# Side-chain replacements in a minibinder against a Fic family protein

The binder covers a patch of helices and loops on a Fic family protein from Pseudomonadota, where methionine, alanine, leucine and phenylalanine side chains lie among acidic and polar ones. The binder has 72 residues and meets this surface with two helices. All structures and binding outcomes given here come from computation, not experiment.

Target sequence: MREAGDTDQVSDQVKMLLEAIGNSELSGSELMNALGFSHRPTFRANYLNPAMESGWLDRTQPGSPRSPTQRYRLSEKARIWLQTRNEA

Starting binder sequence: SIEALKARIRELGRQMLKNAVRIIELMRRREAAGPGNAPPAEERELERLLARNRVLAREYERVQAALRRAQQ

This is the structural model for those sequences.
């Protein structure tokens, strides 16, 4: 309820999202369904938006942020992060 | 206990991620095959994995809520 408890959950949730996406391009609905979440506002608030705000995901159609065909992929920062973890 | 809940969350997330990676691959193969052209066995596997992750995700959220309560 307070910010401290949610920070740990959001970080784990974002990491799971990044690992699920990998080298793919996916819609928000595809990501939500693949992970099994069924409540879109909660998924956006706890997974998608935090990942976007922290620079881990890019929109493939940045000029149309609310497009129903919007897709997401890992940012360059995220791809580098995953690559360096795999080399360790 | 808090450590048991953390271990449970980690295990659930690991299972969900494994399934999600396969789900995403199957969805890409379906897209590449075109409407109605995906092999029936792949469609069945996709359906099973989606259903499984819905169950796991509900449990994941329940255990997260329990962990939050235990940490106050």
């Amino acid at each position: 309820m307070r910010e401290a408890g949610d920070t740990d959950q959001v970080s784990d949730q974002v990491k799971m999202l990044l690992e699920a996406i990998g080298n793919s391009e996916l819609s928000g609905s595809e990501l939500m369904n693949a992970l099994g979440f069924s409540h879109r506002p909660t998924f956006r608030a706890n997974y998608l938006n935090p990942a976007m705000e922290s620079g881990w995901l890019d929109r493939t159609q940045p000029g149309s942020p609310r497009s129903p065909t919007q897709r997401y992929r890992l940012s360059e920062k995220a791809r580098i992060w995953l690559q360096t973890r795999n080399e360790a | 206990s808090i450590e048991a809940l953390k271990a449970r969350i980690r295990e659930l997330g690991r299972q969900m991620l494994k399934n999600a990676v396969r789900i995403i691959e199957l969805m890409r193969r379906r897209e590449a095959a075109g409407p109605g052209n995906a092999p029936p066995a792949e469609e069945r596997e996709l359906e099973r994995l989606l259903a499984r992750n819905r169950v796991l995700a509900r449990e994941y959220e329940r255990v997260q809520a329990a962990l939050r309560r235990a940490q106050q």

Each mutant is made from, and compared with, the baseline, meaning the best design so far. Residues belong to the binder unless identified as the target's.

## The surface around target M16 and F37

The first mutant carries G to L at position 13, in the first helix, and Y to L at position 60, in the second. Next to the starting design, it is predicted to bind the target better. G13 only grazes target M16, whereas L13 lies against target D12, Q13 and M16. L60 keeps the tyrosine's contact with target F37 but not with target M16. Leucine plausibly fills space that glycine leaves empty, although neither replacement is tested alone. Both enter the baseline.

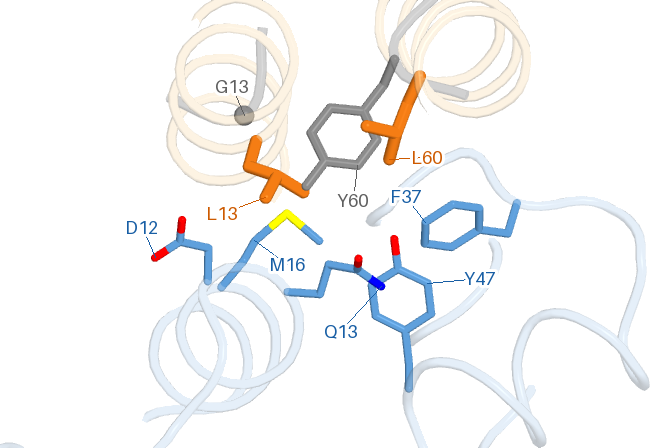
G to L at position 13 and Y to L at position 60, with old side chains in gray, new ones in orange and target residues, including D12, Q13, M16 and F37, in blue. Dashes in these pictures mark polar contacts in a single prediction; the text counts only contacts that most of the models share.

With A to V at position 20 and A to Q at position 57, the binder is expected to grip the target far less well. In the baseline, A20 of the first helix rests on target A34, and A57 of the second on the target loop residues G36 and F37. The mutant has no reliable modelled placement, so crowding by the larger side chains is only a conjecture.

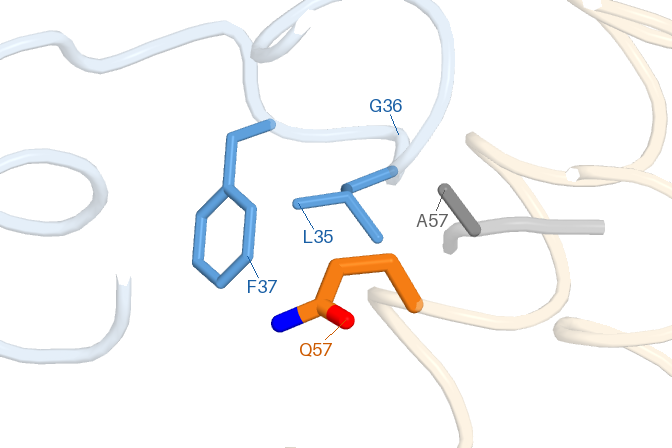
A to Q at position 57, beside target L35, G36 and F37.

In the calculations, M to Y at position 27 with A to Q at position 57 appears to compromise binding. Both positions keep their partners, target E30 for the first and target G36 and F37 for the second. However, binder M16 and L60 lose target F37, and N53 loses target L35, which may outweigh a new contact between L50 and target N33.

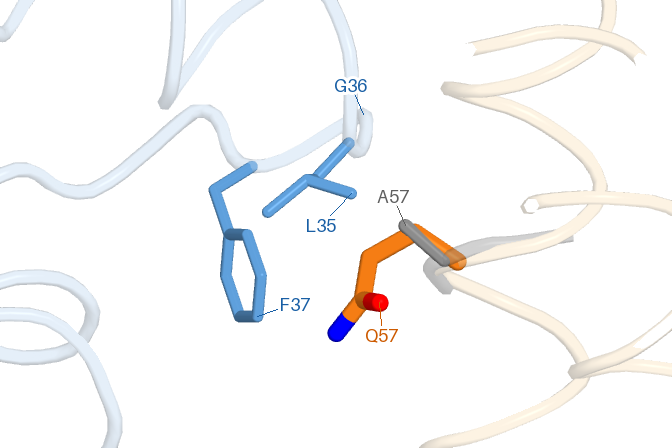
Target L35, G36 and F37 around the replacement of A with Q at position 57.

For L to F at position 17 with L to A at position 50, the prediction is severely impaired binding. Binder L17, in the first helix, covers target M16, E19 and A20; the phenylalanine instead meets target M16, L17, L35 and Y47. Neighbouring binder residues L13 and M16 lose packing, and A50 gives up a marginal contact with target N33.

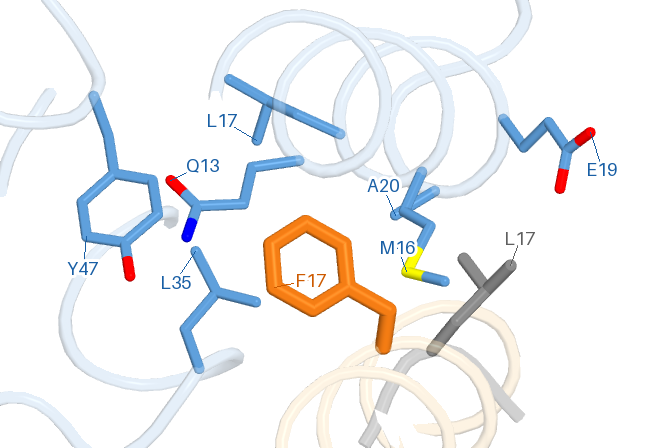
L to F at position 17, with target M16, L17, E19, A20, L35 and Y47.

Relative to the baseline, a mutant pairing L to F at position 17 with I to V at position 24 has much weaker computed binding. The ring finds the same partners as before. I24 spans target A20, L26 and A34, of which the shorter valine retains only L26. The shared phenylalanine may disturb nearby packing in both mutants, but it is never isolated.

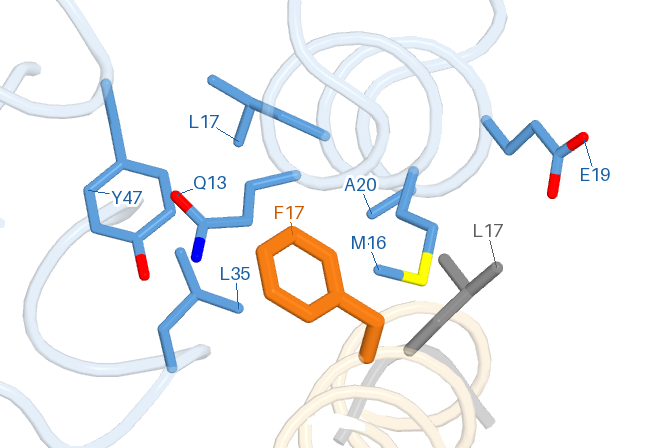
Target M16, L17, L35 and Y47 near the replacement of L with F at position 17.

## The target A34 region and the D12 edge

With V to I at position 21 and N to Y at position 53, the modelled grip is far poorer. V21 only skims target E19 and A20, but N53, in the second helix, hydrogen-bonds to the backbone of target A34 and touches target L35. A bulky tyrosine probably cannot reproduce that short polar link, though the mutant's placement is too uncertain to show this.

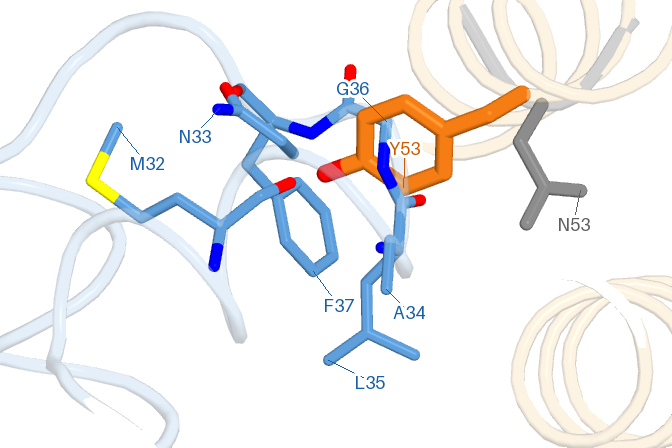
N to Y at position 53, with the mutant superposed on the earlier design's pose near target N33, A34, L35 and G36.

L to H at position 13 with V to K at position 21 appears neutral for predicted binding, and the baseline stands. Histidine keeps target D12 and M16 but loses target Q13, while K21 scarcely reaches target E19. Elsewhere, R28 gains a hydrogen bond to the backbone of target E25 and a salt bridge with target E30, yet approaches the like-charged target R71. These changes may cancel.

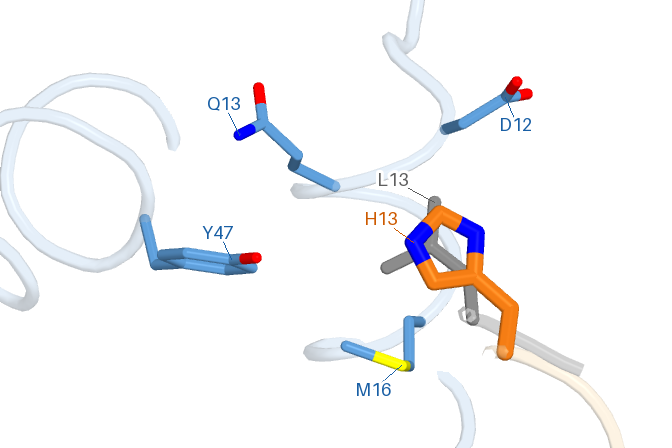
L to H at position 13, beside target D12, Q13, M16 and Y47.

The model returns impaired binding for R to A at position 10 with L to N at position 13. A10 loses the arginine's glancing contact with target D12, and N13 retains only target M16 of the leucine's partners. Reduced packing or the removal of a positive charge near an aspartate could be responsible.

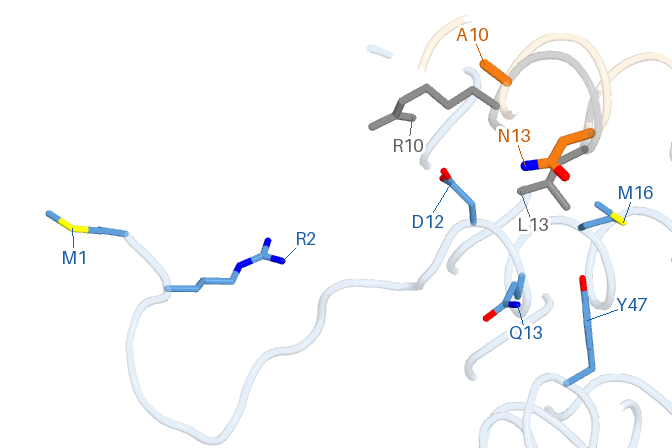
R to A at position 10 and L to N at position 13, with target D12, Q13 and M16.

## Target A20 and the G36 loop

Compared with the baseline, L to I at position 17 with A to G at position 57 gives far worse predicted binding. The isoleucine leaves target M16, E19 and A20 and merely brushes target L17. Glycine loses target F37 and hardly meets target G36. Branching near the backbone may suit position 17 poorly, and glycine both removes a methyl group and tends to destabilize helices.

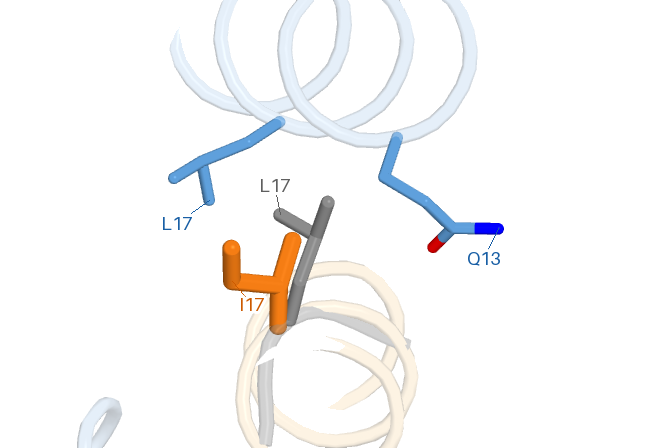
L to I at position 17, with the old binder superposed on the new pose near target Q13 and L17.

With A to F at position 20 and Q to E at position 64, the binder is expected to hold the target less well. Where alanine touches only target A34, phenylalanine adds target A20, L26, L31 and L35. Meanwhile binder M16 and L17 lose target M16, and I24 loses target L26, suggesting that the ring packs at its neighbours' expense. E64 preserves the hydrogen bond to target Q13 but brings negative charge to an acidic surface.

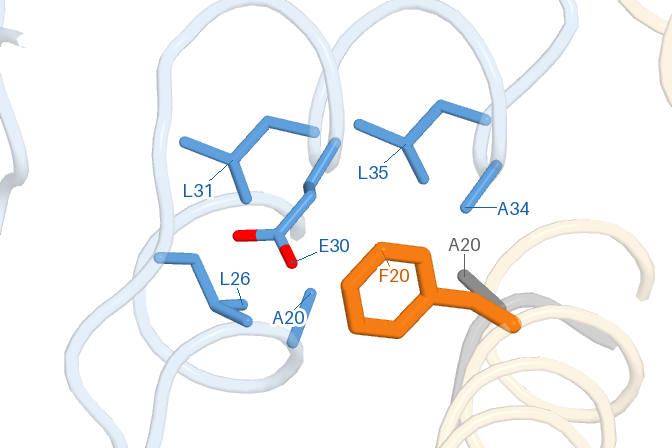
A to F at position 20, among target A20, L26, L31, A34 and L35.

By computation, A to I at position 20 with L to M at position 60 appears to weaken binding greatly. The original residues contact target A34 and F37, respectively, and no dependable arrangement emerges for the mutant. The result is consistent with limited room at position 20, although a contribution from M60 cannot be excluded.

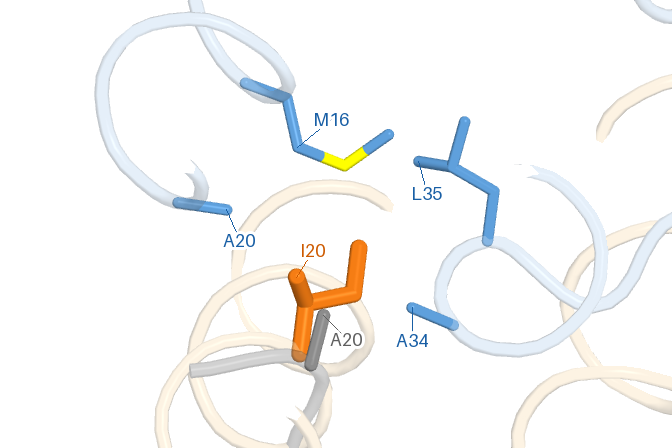
A to I at position 20, with target M16, A20, A34 and L35.

For A to E at position 57 with Q to M at position 64, the computed result is strongly impaired binding. Glutamate still lies against target G36 and F37, but places a charge beside that nonpolar patch. Methionine forfeits the hydrogen bond to target Q13. Either could be costly, and L13 and L60 also lose target Q13 and F37, respectively.

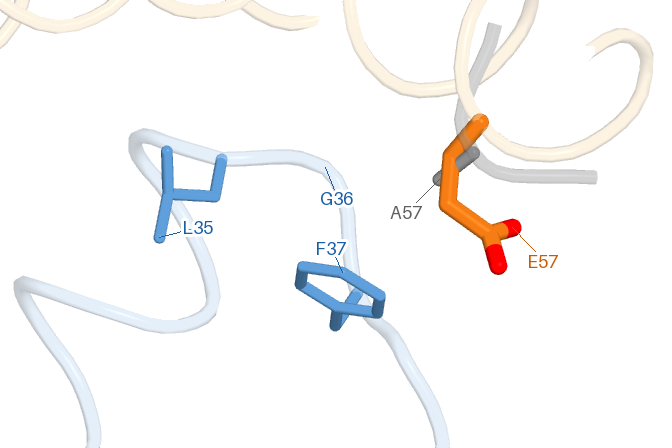
A to E at position 57, beside target L35, G36 and F37.

## The target helix from D12 to A20 and its surroundings

Against the baseline, the mutant with L to Q at position 17 and L to V at position 50 is predicted to bind worse. Glutamine keeps target M16 and E19 but loses target A20, while V50 meets target N33 more fully than leucine does. The neutral amide may surrender nonpolar packing without a strong polar interaction in return.

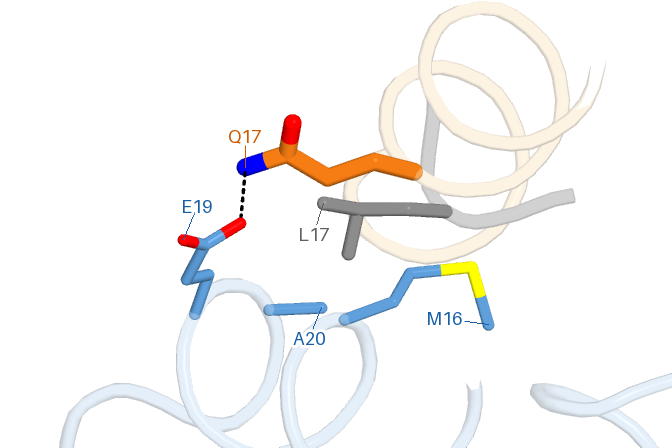
L to Q at position 17, with target M16, E19 and A20.

With L to A at position 13 and A to P at position 20, the modelled grip is about the same, and neither replacement is kept. Position 13 is reduced to a faint contact with target M16. Proline, compact but usually unfavourable within a helix, stays on target A34. Compensation may come from M27, which gains target N33, and R28, which bonds to the backbone of target E25 and pairs with target E30.

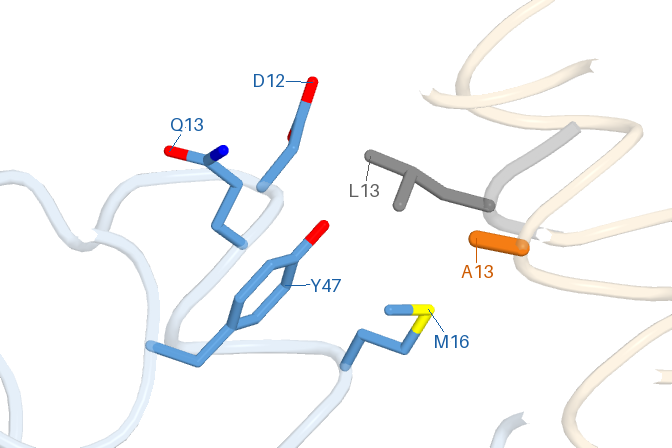
L to A at position 13, beside target D12, Q13, M16 and Y47.

In the model, L to G at position 13 with L to F at position 60 appears to compromise binding severely. Glycine loses target D12 and Q13 and only grazes target M16, while F60 keeps target F37. The mutant nearly restores the starting pair of glycine and an aromatic ring, again without separating their effects.

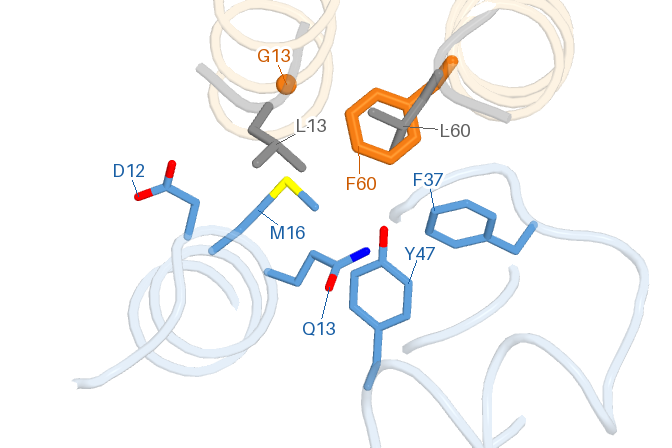
L to G at position 13 and L to F at position 60, with target D12, Q13, M16 and F37.

The prediction for I to Y at position 24 with N to I at position 53 is greatly impaired binding. A large ring replaces the side chain fitted against target A20, L26 and A34, and isoleucine lacks the amide that bonds to the backbone of target A34. Both are plausible causes, but the complex is too uncertain to assign new contacts.

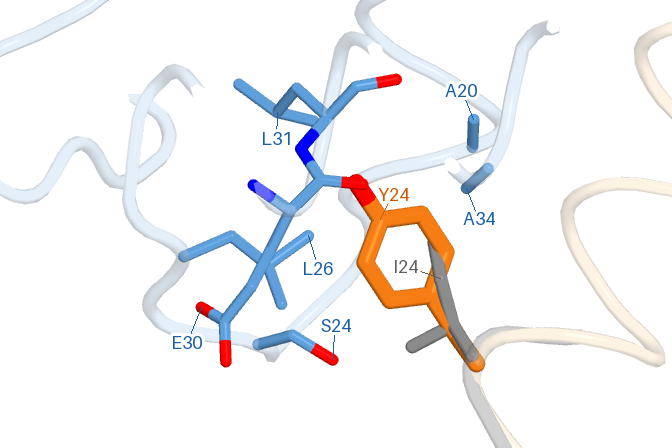
I to Y at position 24, with the mutant superposed on the earlier design's pose near target A20, S24, L26 and A34.

Next to the baseline, the mutant with L to K at position 17 and A to Q at position 57 is predicted to bind better. Lysine gives up target A20 but still lies along target M16 and E19, and adds a salt bridge to that glutamate. Q57 retains target G36 and F37. Elsewhere, E31 pairs with target R71, V21 meets target A20 and L50 meets target N33, while binder L13, M16 and A20 lose some packing. Because Q57 also occurs in poorer mutants, lysine is the likelier contributor, though it is not tested alone. Both replacements are kept.

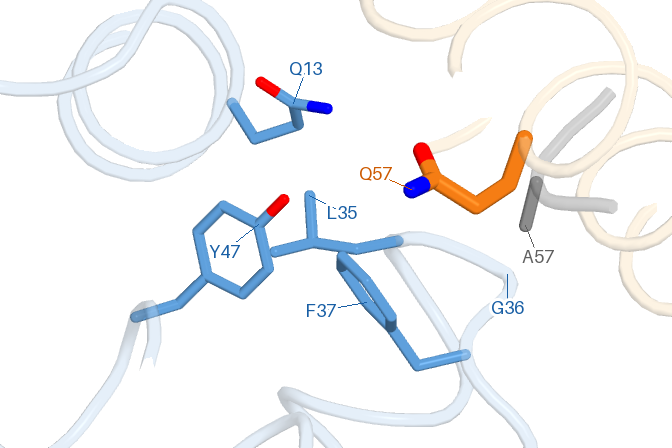
A to Q at position 57, with target Q13, L35, G36, F37 and Y47.

## The interface as a whole

The best design carries L13, K17, Q57 and L60, and its predicted binding is far better than that of the starting design, with a confidently modelled interface.

Final binder sequence: SIEALKARIRELLRQMKKNAVRIIELMRRREAAGPGNAPPAEERELERLLARNRVLQRELERVQAALRRAQQ

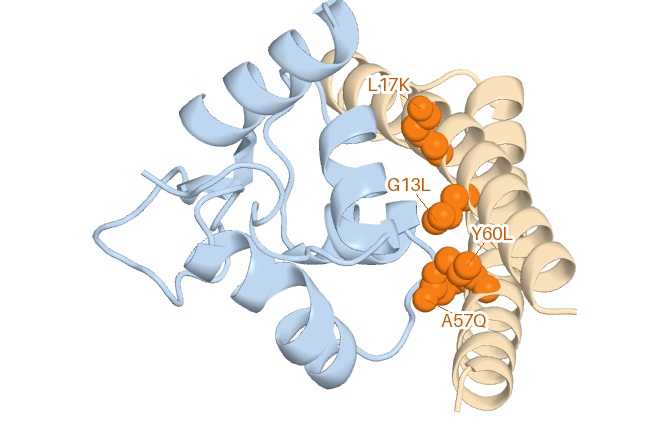
The whole final complex, with the target in pale blue, the binder in pale orange and side chains that differ from the start as orange spheres.

Since all replacements come in pairs, preferences at single positions are inferences. On the first helix, the predictions favour a long, positively charged side chain at position 17 that can lie on target M16 and pair with target E19. Position 13 suits leucine against target D12, though histidine and alanine are tolerated in their pairings. Binder M16, V21, I23, I24 and M27 supply nonpolar packing across target M16, A20, L26, E30 and A34, and the acidic E31 complements target R71. Position 20 is best kept compact.

On the second helix, the predictions favour amides at positions 53 and 64, for hydrogen bonds to the backbone of target A34 and to target Q13. They also favour leucine at position 60, which finally rests on target Q13, and alanine or, alongside K17, glutamine at position 57 over target G36 and F37.

The computed outcomes argue against glycine at position 13 or 57, asparagine at 13, glutamate at 57, and phenylalanine, isoleucine or glutamine at 17. They likewise discourage branched or aromatic residues at 20, valine or tyrosine at 24, and replacements that remove the hydrogen bonds from 53 and 64.